The target was D-alanyl carrier protein from Kurthia.

Target sequence: MDKEKVIQIIADVCEDDVVLEERDLDLFQEGLLDSFGTINLLVAIEDELGINVPITVFNREEWNTPNNIVMQLEELA

Starting nanobody, numbered sequentially from its first residue: QVQLVESGGGLVQAGGSLRLSCAASGRTDSIYIIGWFRQAPGKERDIVAAINFLDGDIYYADSVKGRFTISRDNAKNTVYLQMNSLKPEDTAVYYCNALHDDEDLGEDVLSWGQGTQVTVSS

This is the structural model for those sequences.
Amino acid sequence: MDKEKVIQIIADVCEDDVVLEERDLDLFQEGLLDSFGTINLLVAIEDELGINVPITVFNREEWNTPNNIVMQLEELA
Amino acid sequence: QVQLVESGGGLVQAGGSLRLSCAASGRTDSIYIIGWFRQAPGKERDIVAAINFLDGDIYYADSVKGRFTISRDNAKNTVYLQMNSLKPEDTAVYYCNALHDDEDLGEDVLSWGQGTQVTVSS
Repeated sequence: MDKEKVIQIIADVCEDDVVLEERDLDLFQEGLLDSFGTINLLVAIEDELGINVPITVFNREEWNTPNNIVMQLEELA
Repeated sequence: QVQLVESGGGLVQAGGSLRLSCAASGRTDSIYIIGWFRQAPGKERDIVAAINFLDGDIYYADSVKGRFTISRDNAKNTVYLQMNSLKPEDTAVYYCNALHDDEDLGEDVLSWGQGTQVTVSS
């Protein structure tokens, strides 16, 4: 799995390049990701990476940072 | 369970208007969010607009702001996408989706409609 591609997808969804540099930033607490963004993120991950992430698997506690999202996706792939 | 049916697509000249409908049926009171995505030939699905049923919050992609309007008719369980000032780059299959609570599973589920084609000619 291309970790840098995942980070770029997250940055695009959040519409903020801070994601590229601050990979342990809590996206929800910082207001960079919300429910609309979460749906957009999961769609983008499926379309660009071919990984289907059911909405029920995604949660704000374990998928809260760019690095954690990468780690969670590696566990699913 | 929730079923979604899109309608209102078609062929229109640039500068024209269309109104898409996303008719929800089934357990529609379990819906939190309805969104519109679109997929142009050979491209990924892009978010277009979405509405949060709990607080009324609305999202628009930058490419459609000021031209598209999402609205809800609670009585008909229908969400509309009014598309004005259409451009050839708006050509795509438009899908609606719904984030809703599946009470039988005890968890949230994302459901999709079948899509409706919008073609904007120059």

Every structure and every effect on binding described here was computed; nothing was measured in a laboratory.

The I33F and D108T swaps, made together, made predicted binding much weaker. Ile33 sits in the binder's CDR1, where it had rested against Ser35, Phe36 and Ile39 of the target. Asp108, in CDR3, had only brushed Ile55 and Thr56. With both changed, the model no longer settled on a dependable placement, so there were no new contacts to read. Phenylalanine is bulkier than isoleucine and may not have fitted the same space, though the pairing leaves the blame unassigned. The starting design remained the incumbent.

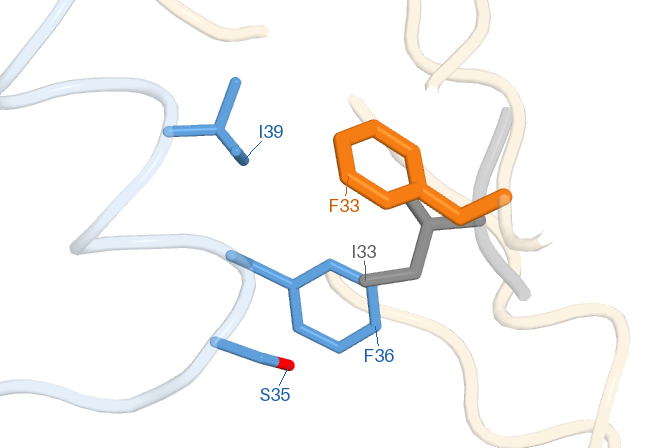
Close-up of I33F, with the old side chain in gray, the new one in orange and target residues Ser35, Phe36 and Ile39 in blue. These views use one predicted model apiece and draw its polar contacts as dashes; the description keeps to bonds found in a majority of the models.

The way I see it, I58N combined with Y59F was a heavy predicted loss for binding. Both residues belong to the binder's CDR2. Tyr59 had lain against target Phe36, while Ile58 had grazed the same residue. The mutant had no reliably modelled interface. Asparagine is polar where isoleucine was greasy, which may have suited the neighborhood of Phe36 poorly; Y59F kept the aromatic ring and removed only a hydroxyl. The incumbent was unchanged.

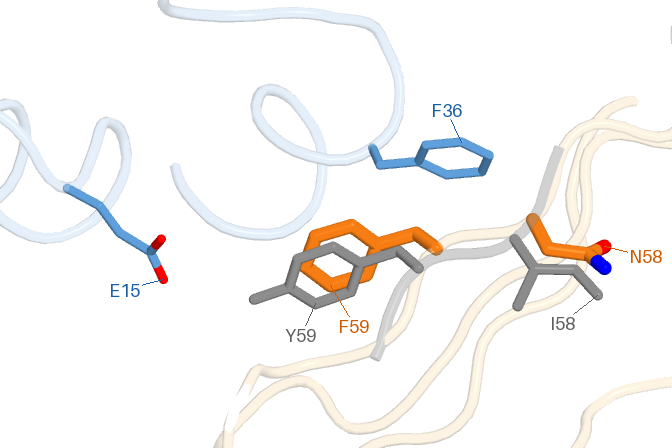
Close-up of Y59F and I58N, with target residues Glu15 and Phe36.

The paired I51M and N97F mutation boosted predicted affinity for the target. Position 97 is in the binder's CDR3, where asparagine had made only slight contact with target Ile39; phenylalanine lay firmly against it. Residue 51, in CDR2, stayed at the fringe of Phe36 as methionine, much as it had been as isoleucine. Binder Phe37 lost its contact with target Asn40. The likeliest reason for the gain is the larger hydrophobic surface offered to Ile39, although the swaps were not separated. Both were carried forward, and this mutant became the incumbent.

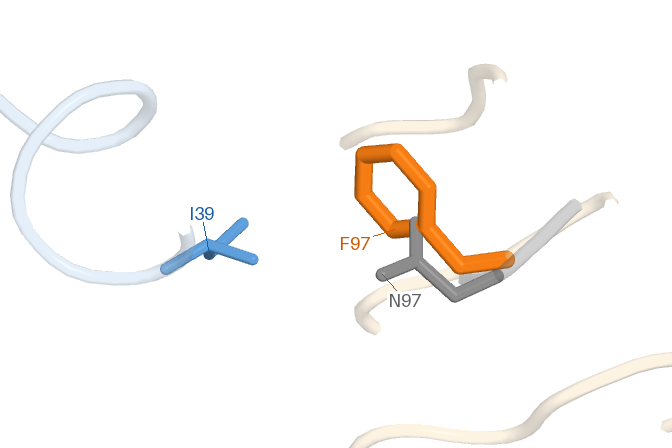
Close-up of N97F, with target residue Ile39.

For the variant with I33F and L99K, predicted affinity for the target fell far below that of the incumbent. In the incumbent, Ile33 of CDR1 touched target Phe36 and Ile39, and Leu99 of CDR3 nestled against Ile39 and Ile55. The mutant gave no trustworthy placement in which to trace either new side chain. A charged lysine in place of a leucine between two isoleucines is a plausible cause, but I33F was present as well. Neither swap was kept.

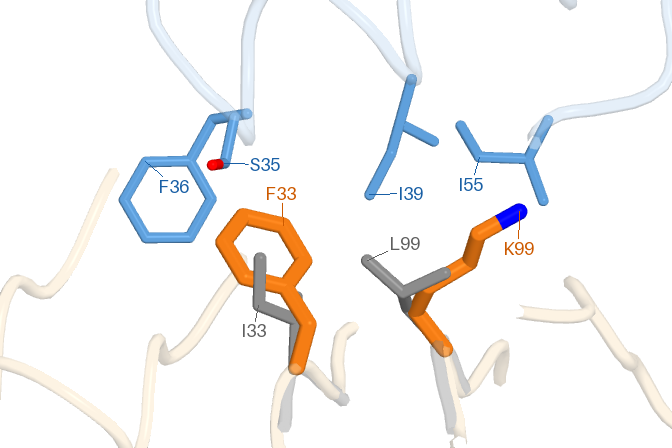
Close-up of I33F and L99K, with the variant laid onto the earlier design's pose and target residues Ser35, Phe36, Ile39 and Ile55 drawn.

The F97M and V109L swaps together made predicted binding weaker, though the modelled interface survived. Both positions lie in the binder's CDR3. Methionine at 97 still covered target Ile39, and leucine at 109 still made only marginal contact with Ile55, as valine had. The contacts therefore do not explain the decline. Loss of the aromatic ring at 97 is one possibility. The incumbent kept Phe97 and Val109.

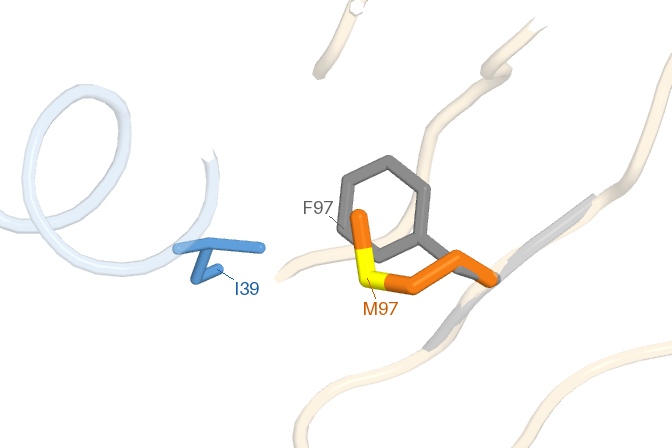
Close-up of F97M, with target residue Ile39.

The way I see it, Y59A alongside V109E was a severe predicted loss for binding. Tyr59 of CDR2 had covered target Phe36, and Val109 of CDR3 had sat at the edge of Ile55. After the swaps, the computed complex could not be relied on. Alanine leaves far less surface for Phe36, and this may have contributed; the new negative charge at 109 was a second change that cannot be discounted. The incumbent stood.

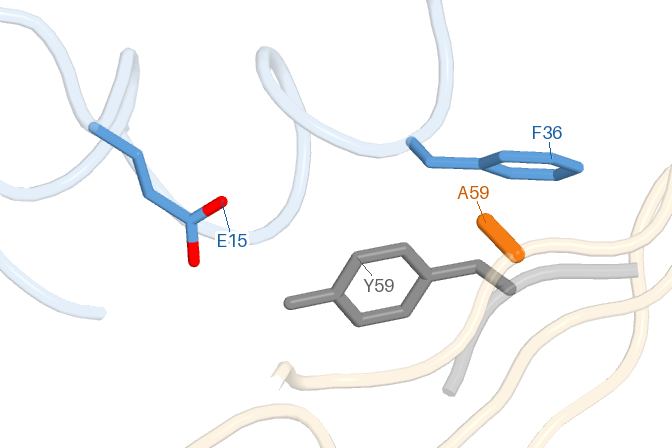
Close-up of Y59A, with target residues Glu15 and Phe36.

The A50I and D57I double mutation strongly compromised predicted affinity for the target. Both CDR2 residues had been in contact with target Phe36, Ala50 through a very small side chain. No consistent arrangement emerged for the mutant. Isoleucine is considerably larger than alanine, so crowding at position 50 is a reasonable suspicion, but the simultaneous change at 57 prevents a firm assignment. Ala50 and Asp57 were retained.

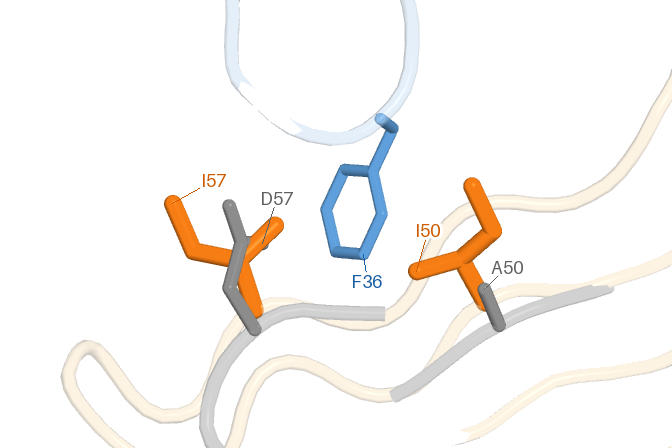
Close-up of A50I and D57I, with the variant laid onto the earlier design's pose and target residue Phe36 drawn.

For the variant carrying M51Q and Y59F, predicted affinity for the target stayed level with the incumbent. In CDR2, phenylalanine at 59 kept tyrosine's contact with target Phe36, and glutamine at 51 remained on its margin. Elsewhere, binder Phe37 regained contact with target Asn40, and the backbone of binder Ile47 formed a hydrogen bond to that same residue, yet no overall gain followed. An aromatic ring without the hydroxyl evidently sufficed at 59 in this background. The swaps were not carried forward.

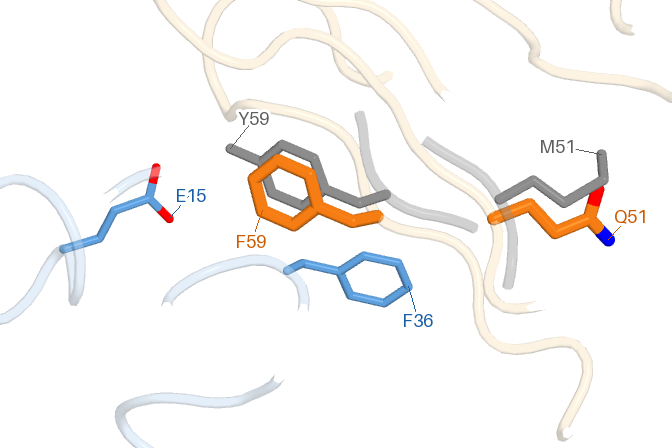
Close-up of Y59F and M51Q, with target residues Glu15 and Phe36.

The I33V and Y59Q swaps made predicted binding much weaker. Ile33 in CDR1 had met target Phe36 and Ile39; Tyr59 in CDR2 had met Phe36. Confidence in the modelled complex collapsed, taking any readable contacts with it. Valine is only slightly smaller than isoleucine, whereas glutamine replaces an aromatic ring with a polar chain, so Y59Q looks the more disruptive of the two. That remains an inference, and the incumbent was unaltered.

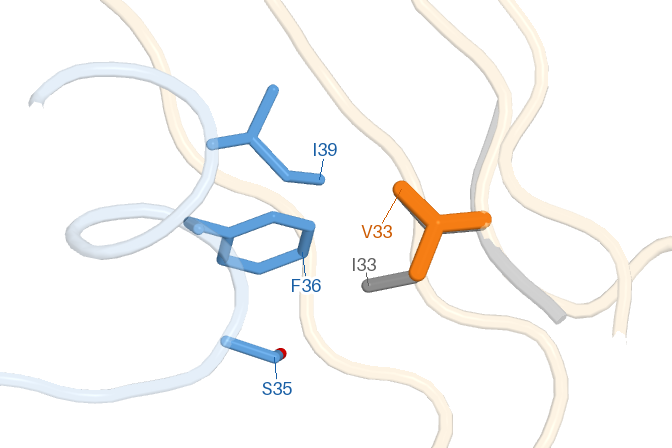
Close-up of I33V, with target residues Ser35, Phe36 and Ile39.

The way I see it, Y59I together with F97V was a large predicted loss for binding. The incumbent's Tyr59, in CDR2, lay over target Phe36, and its Phe97, in CDR3, lay over Ile39. Neither contact could be followed into the mutant, whose placement was unreliable. Both replacements were hydrophobic but smaller and without a ring, so the interface may simply have lost too much surface. Both aromatic residues were retained.

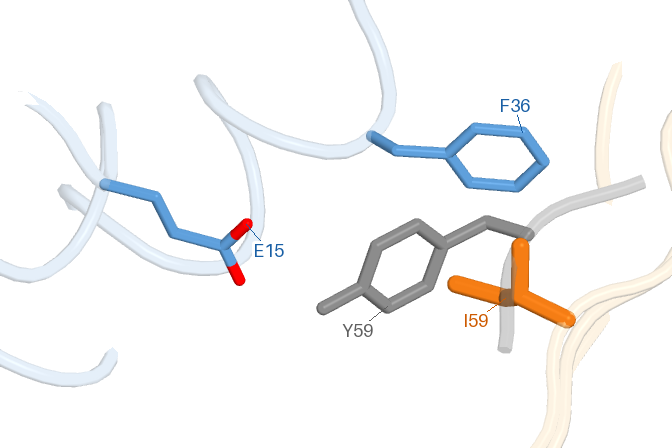
Close-up of Y59I, with target residues Glu15 and Phe36.

The A50Q and Y59D double mutation severely compromised predicted affinity for the target. Both CDR2 positions had made contact with target Phe36, and the mutant offered no secure model of how they would do so again. Aspartate puts a negative charge where an aromatic ring had met another, an unfavorable exchange in general; glutamine added both bulk and polarity at 50. Their shares of the damage are unknown. The incumbent held.

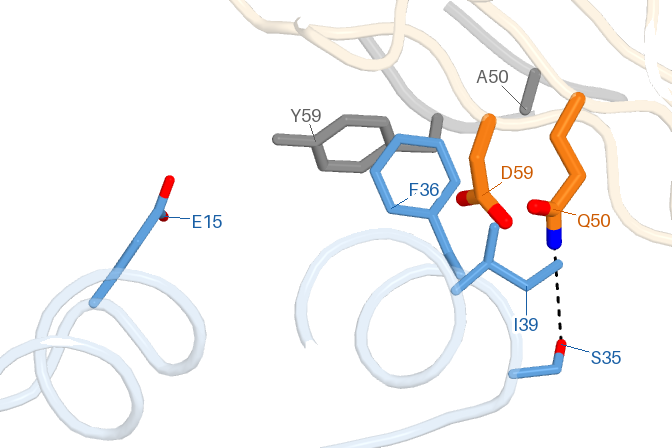
Close-up of Y59D and A50Q, with target residues Glu15, Ser35, Phe36 and Ile39.

For the variant with Y59H and L110N, predicted affinity for the target dropped far below the incumbent's. Tyr59 of CDR2 had contacted target Phe36, while Leu110 of CDR3 had contacted Ile39. The model did not commit to a binding arrangement for the mutant. Asparagine in place of leucine removes a hydrophobic partner for Ile39, which may have mattered, and histidine is more polar than tyrosine's ring. Neither swap was adopted.

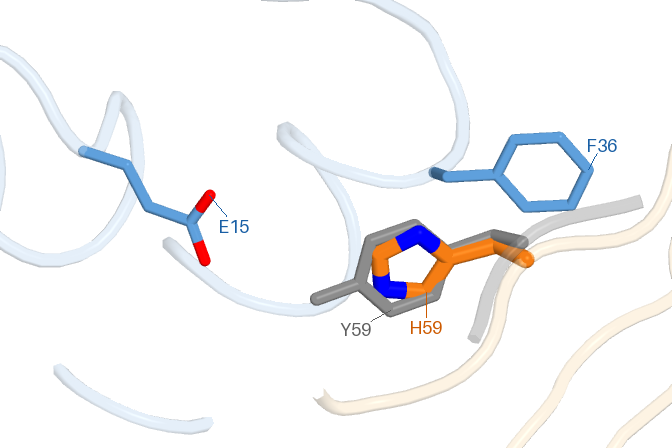
Close-up of Y59H, with target residues Glu15 and Phe36.

The A50W and V109L swaps made predicted binding much weaker. Ala50 of CDR2 had fitted against target Phe36, and Val109 of CDR3 had skimmed Ile55. No dependable complex was computed. V109L had also been present in the weaker F97M mutant, where the interface nonetheless held, so the very large tryptophan at 50 is the stronger suspect here. The incumbent kept its alanine.

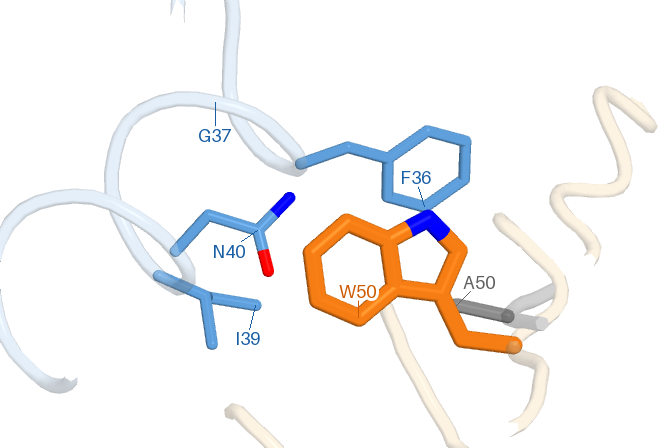
Close-up of A50W, with target residues Phe36, Gly37, Ile39 and Asn40.

The way I see it, Y32K with N52S was a predicted gain for binding. Residue 32, in CDR1, had no lasting target contact either as tyrosine or as lysine. In CDR2, serine at 52 touched target Phe36 more lightly than asparagine had. Binder Phe37 regained contact with target Asn40, and the backbone of binder Ile47 hydrogen-bonded to it, but similar gains had brought no improvement with M51Q and Y59F. The positive charge of Lys32 may have suited this acidic target. Both swaps were kept in the new incumbent.

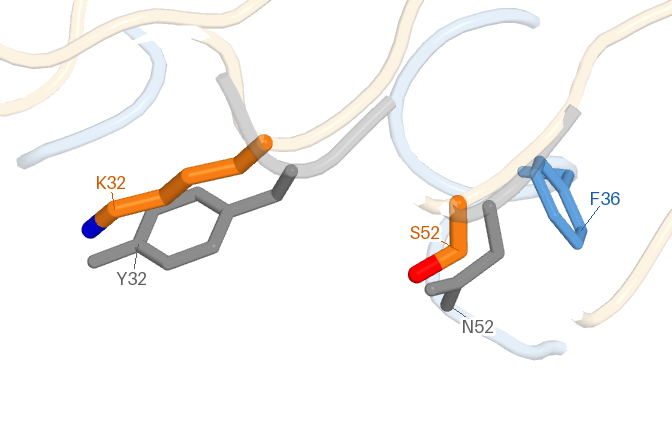
Close-up of N52S and Y32K, with target residue Phe36.

The F53L and D101Y double mutation boosted predicted affinity for the target. Position 53 lies in the binder's CDR2 and position 101 in CDR3, and neither had a steady target contact before or after the swaps. The contacts therefore leave the improvement unexplained. Removing a negative charge at 101 might have eased repulsion from the acidic target, but that is only a possibility. Both changes were carried forward in the new incumbent.

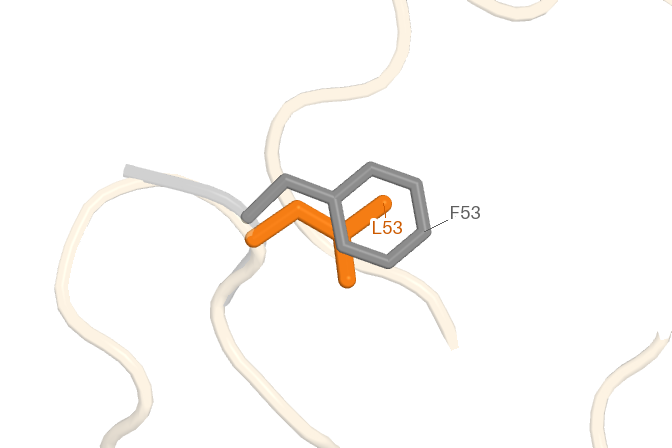
Close-up of F53L, with no target residue near enough to be drawn.

For the variant with S52R and E107A, predicted affinity for the target fell relative to the incumbent. Arginine at 52, in CDR2, gained a hydrogen bond to target Ser35 and kept contact with Phe36. Alanine at 107, in CDR3, still touched Thr56 but lost the hydrogen bond that glutamate had made to it. The new polar contact apparently did not compensate for the one lost, though the swaps were not tested apart. Ser52 and Glu107 stayed.

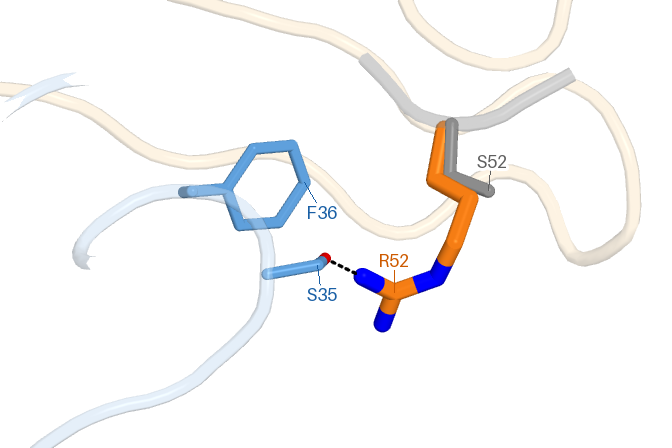
Close-up of S52R, with target residues Ser35 and Phe36.

The D57M and Y59M swaps made predicted binding no different. Both residues lie in CDR2, and both methionines preserved contact with target Phe36. Methionine is long, flexible and hydrophobic, which may be why it could stand in for tyrosine at 59. The aspartate's charge at 57 also appeared dispensable in this setting. With no advantage shown, the incumbent retained Asp57 and Tyr59.

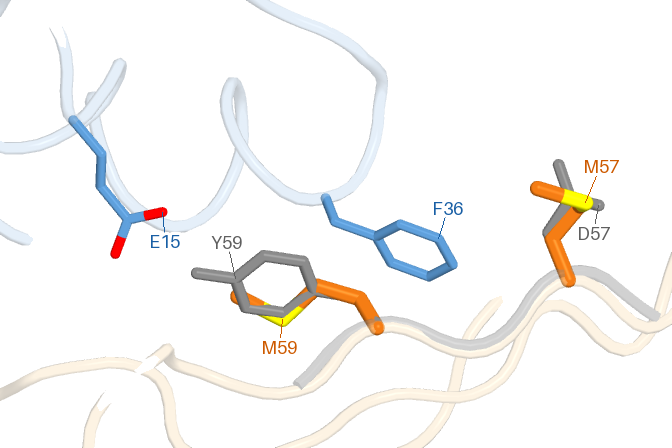
Close-up of Y59M and D57M, with target residues Glu15 and Phe36.

The overall best design was the incumbent carrying Y32K, I51M, N52S, F53L, N97F and D101Y, with predicted binding far stronger than the starting nanobody's.

Best design: QVQLVESGGGLVQAGGSLRLSCAASGRTDSIKIIGWFRQAPGKERDIVAAMSLLDGDIYYADSVKGRFTISRDNAKNTVYLQMNSLKPEDTAVYYCFALHYDEDLGEDVLSWGQGTQVTVSS

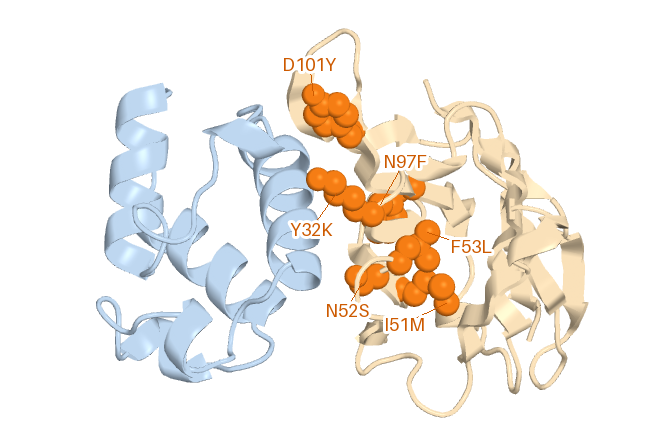
The whole final complex, with the target in pale blue, the binder in pale orange and the side chains that differ from the start shown as orange spheres.

For this target, the predictions favored a binder that covers the hydrophobic patch around Phe36, Ile39 and Val43 and also engages its acidic edge. Binder Ile33, Leu99 and Leu110 supplied greasy contacts; every mutant altering one of them failed badly, but always with a second swap present. Phenylalanine at 97 was favored over asparagine, methionine and valine, again in paired changes. Position 59 called for a sizable, largely hydrophobic side chain: phenylalanine and methionine were tolerated in later backgrounds, whereas mutants with alanine, isoleucine, glutamine, aspartate or histidine there fared far worse. Position 50 was best left as small alanine, since mutants with isoleucine, glutamine or tryptophan all lost the modelled interface.

Among polar contacts, binder Arg45 formed a salt bridge with target Glu46 and Asp47, and Glu107 hydrogen-bonded to Thr56. Keeping both is sensible, although Arg45 was never varied and Glu107 was changed only alongside S52R. Binder Phe37, Ile47 and Trp112 also lined the interface without being tested. Binder Asp62 sat near target Glu15, a pairing of like charges that remained unexplored. The predictions advise against placing polar or charged groups opposite the target's isoleucines and against adding bulk at position 50. They also suggest that residues outside direct contact can matter, for reasons the contacts alone do not reveal.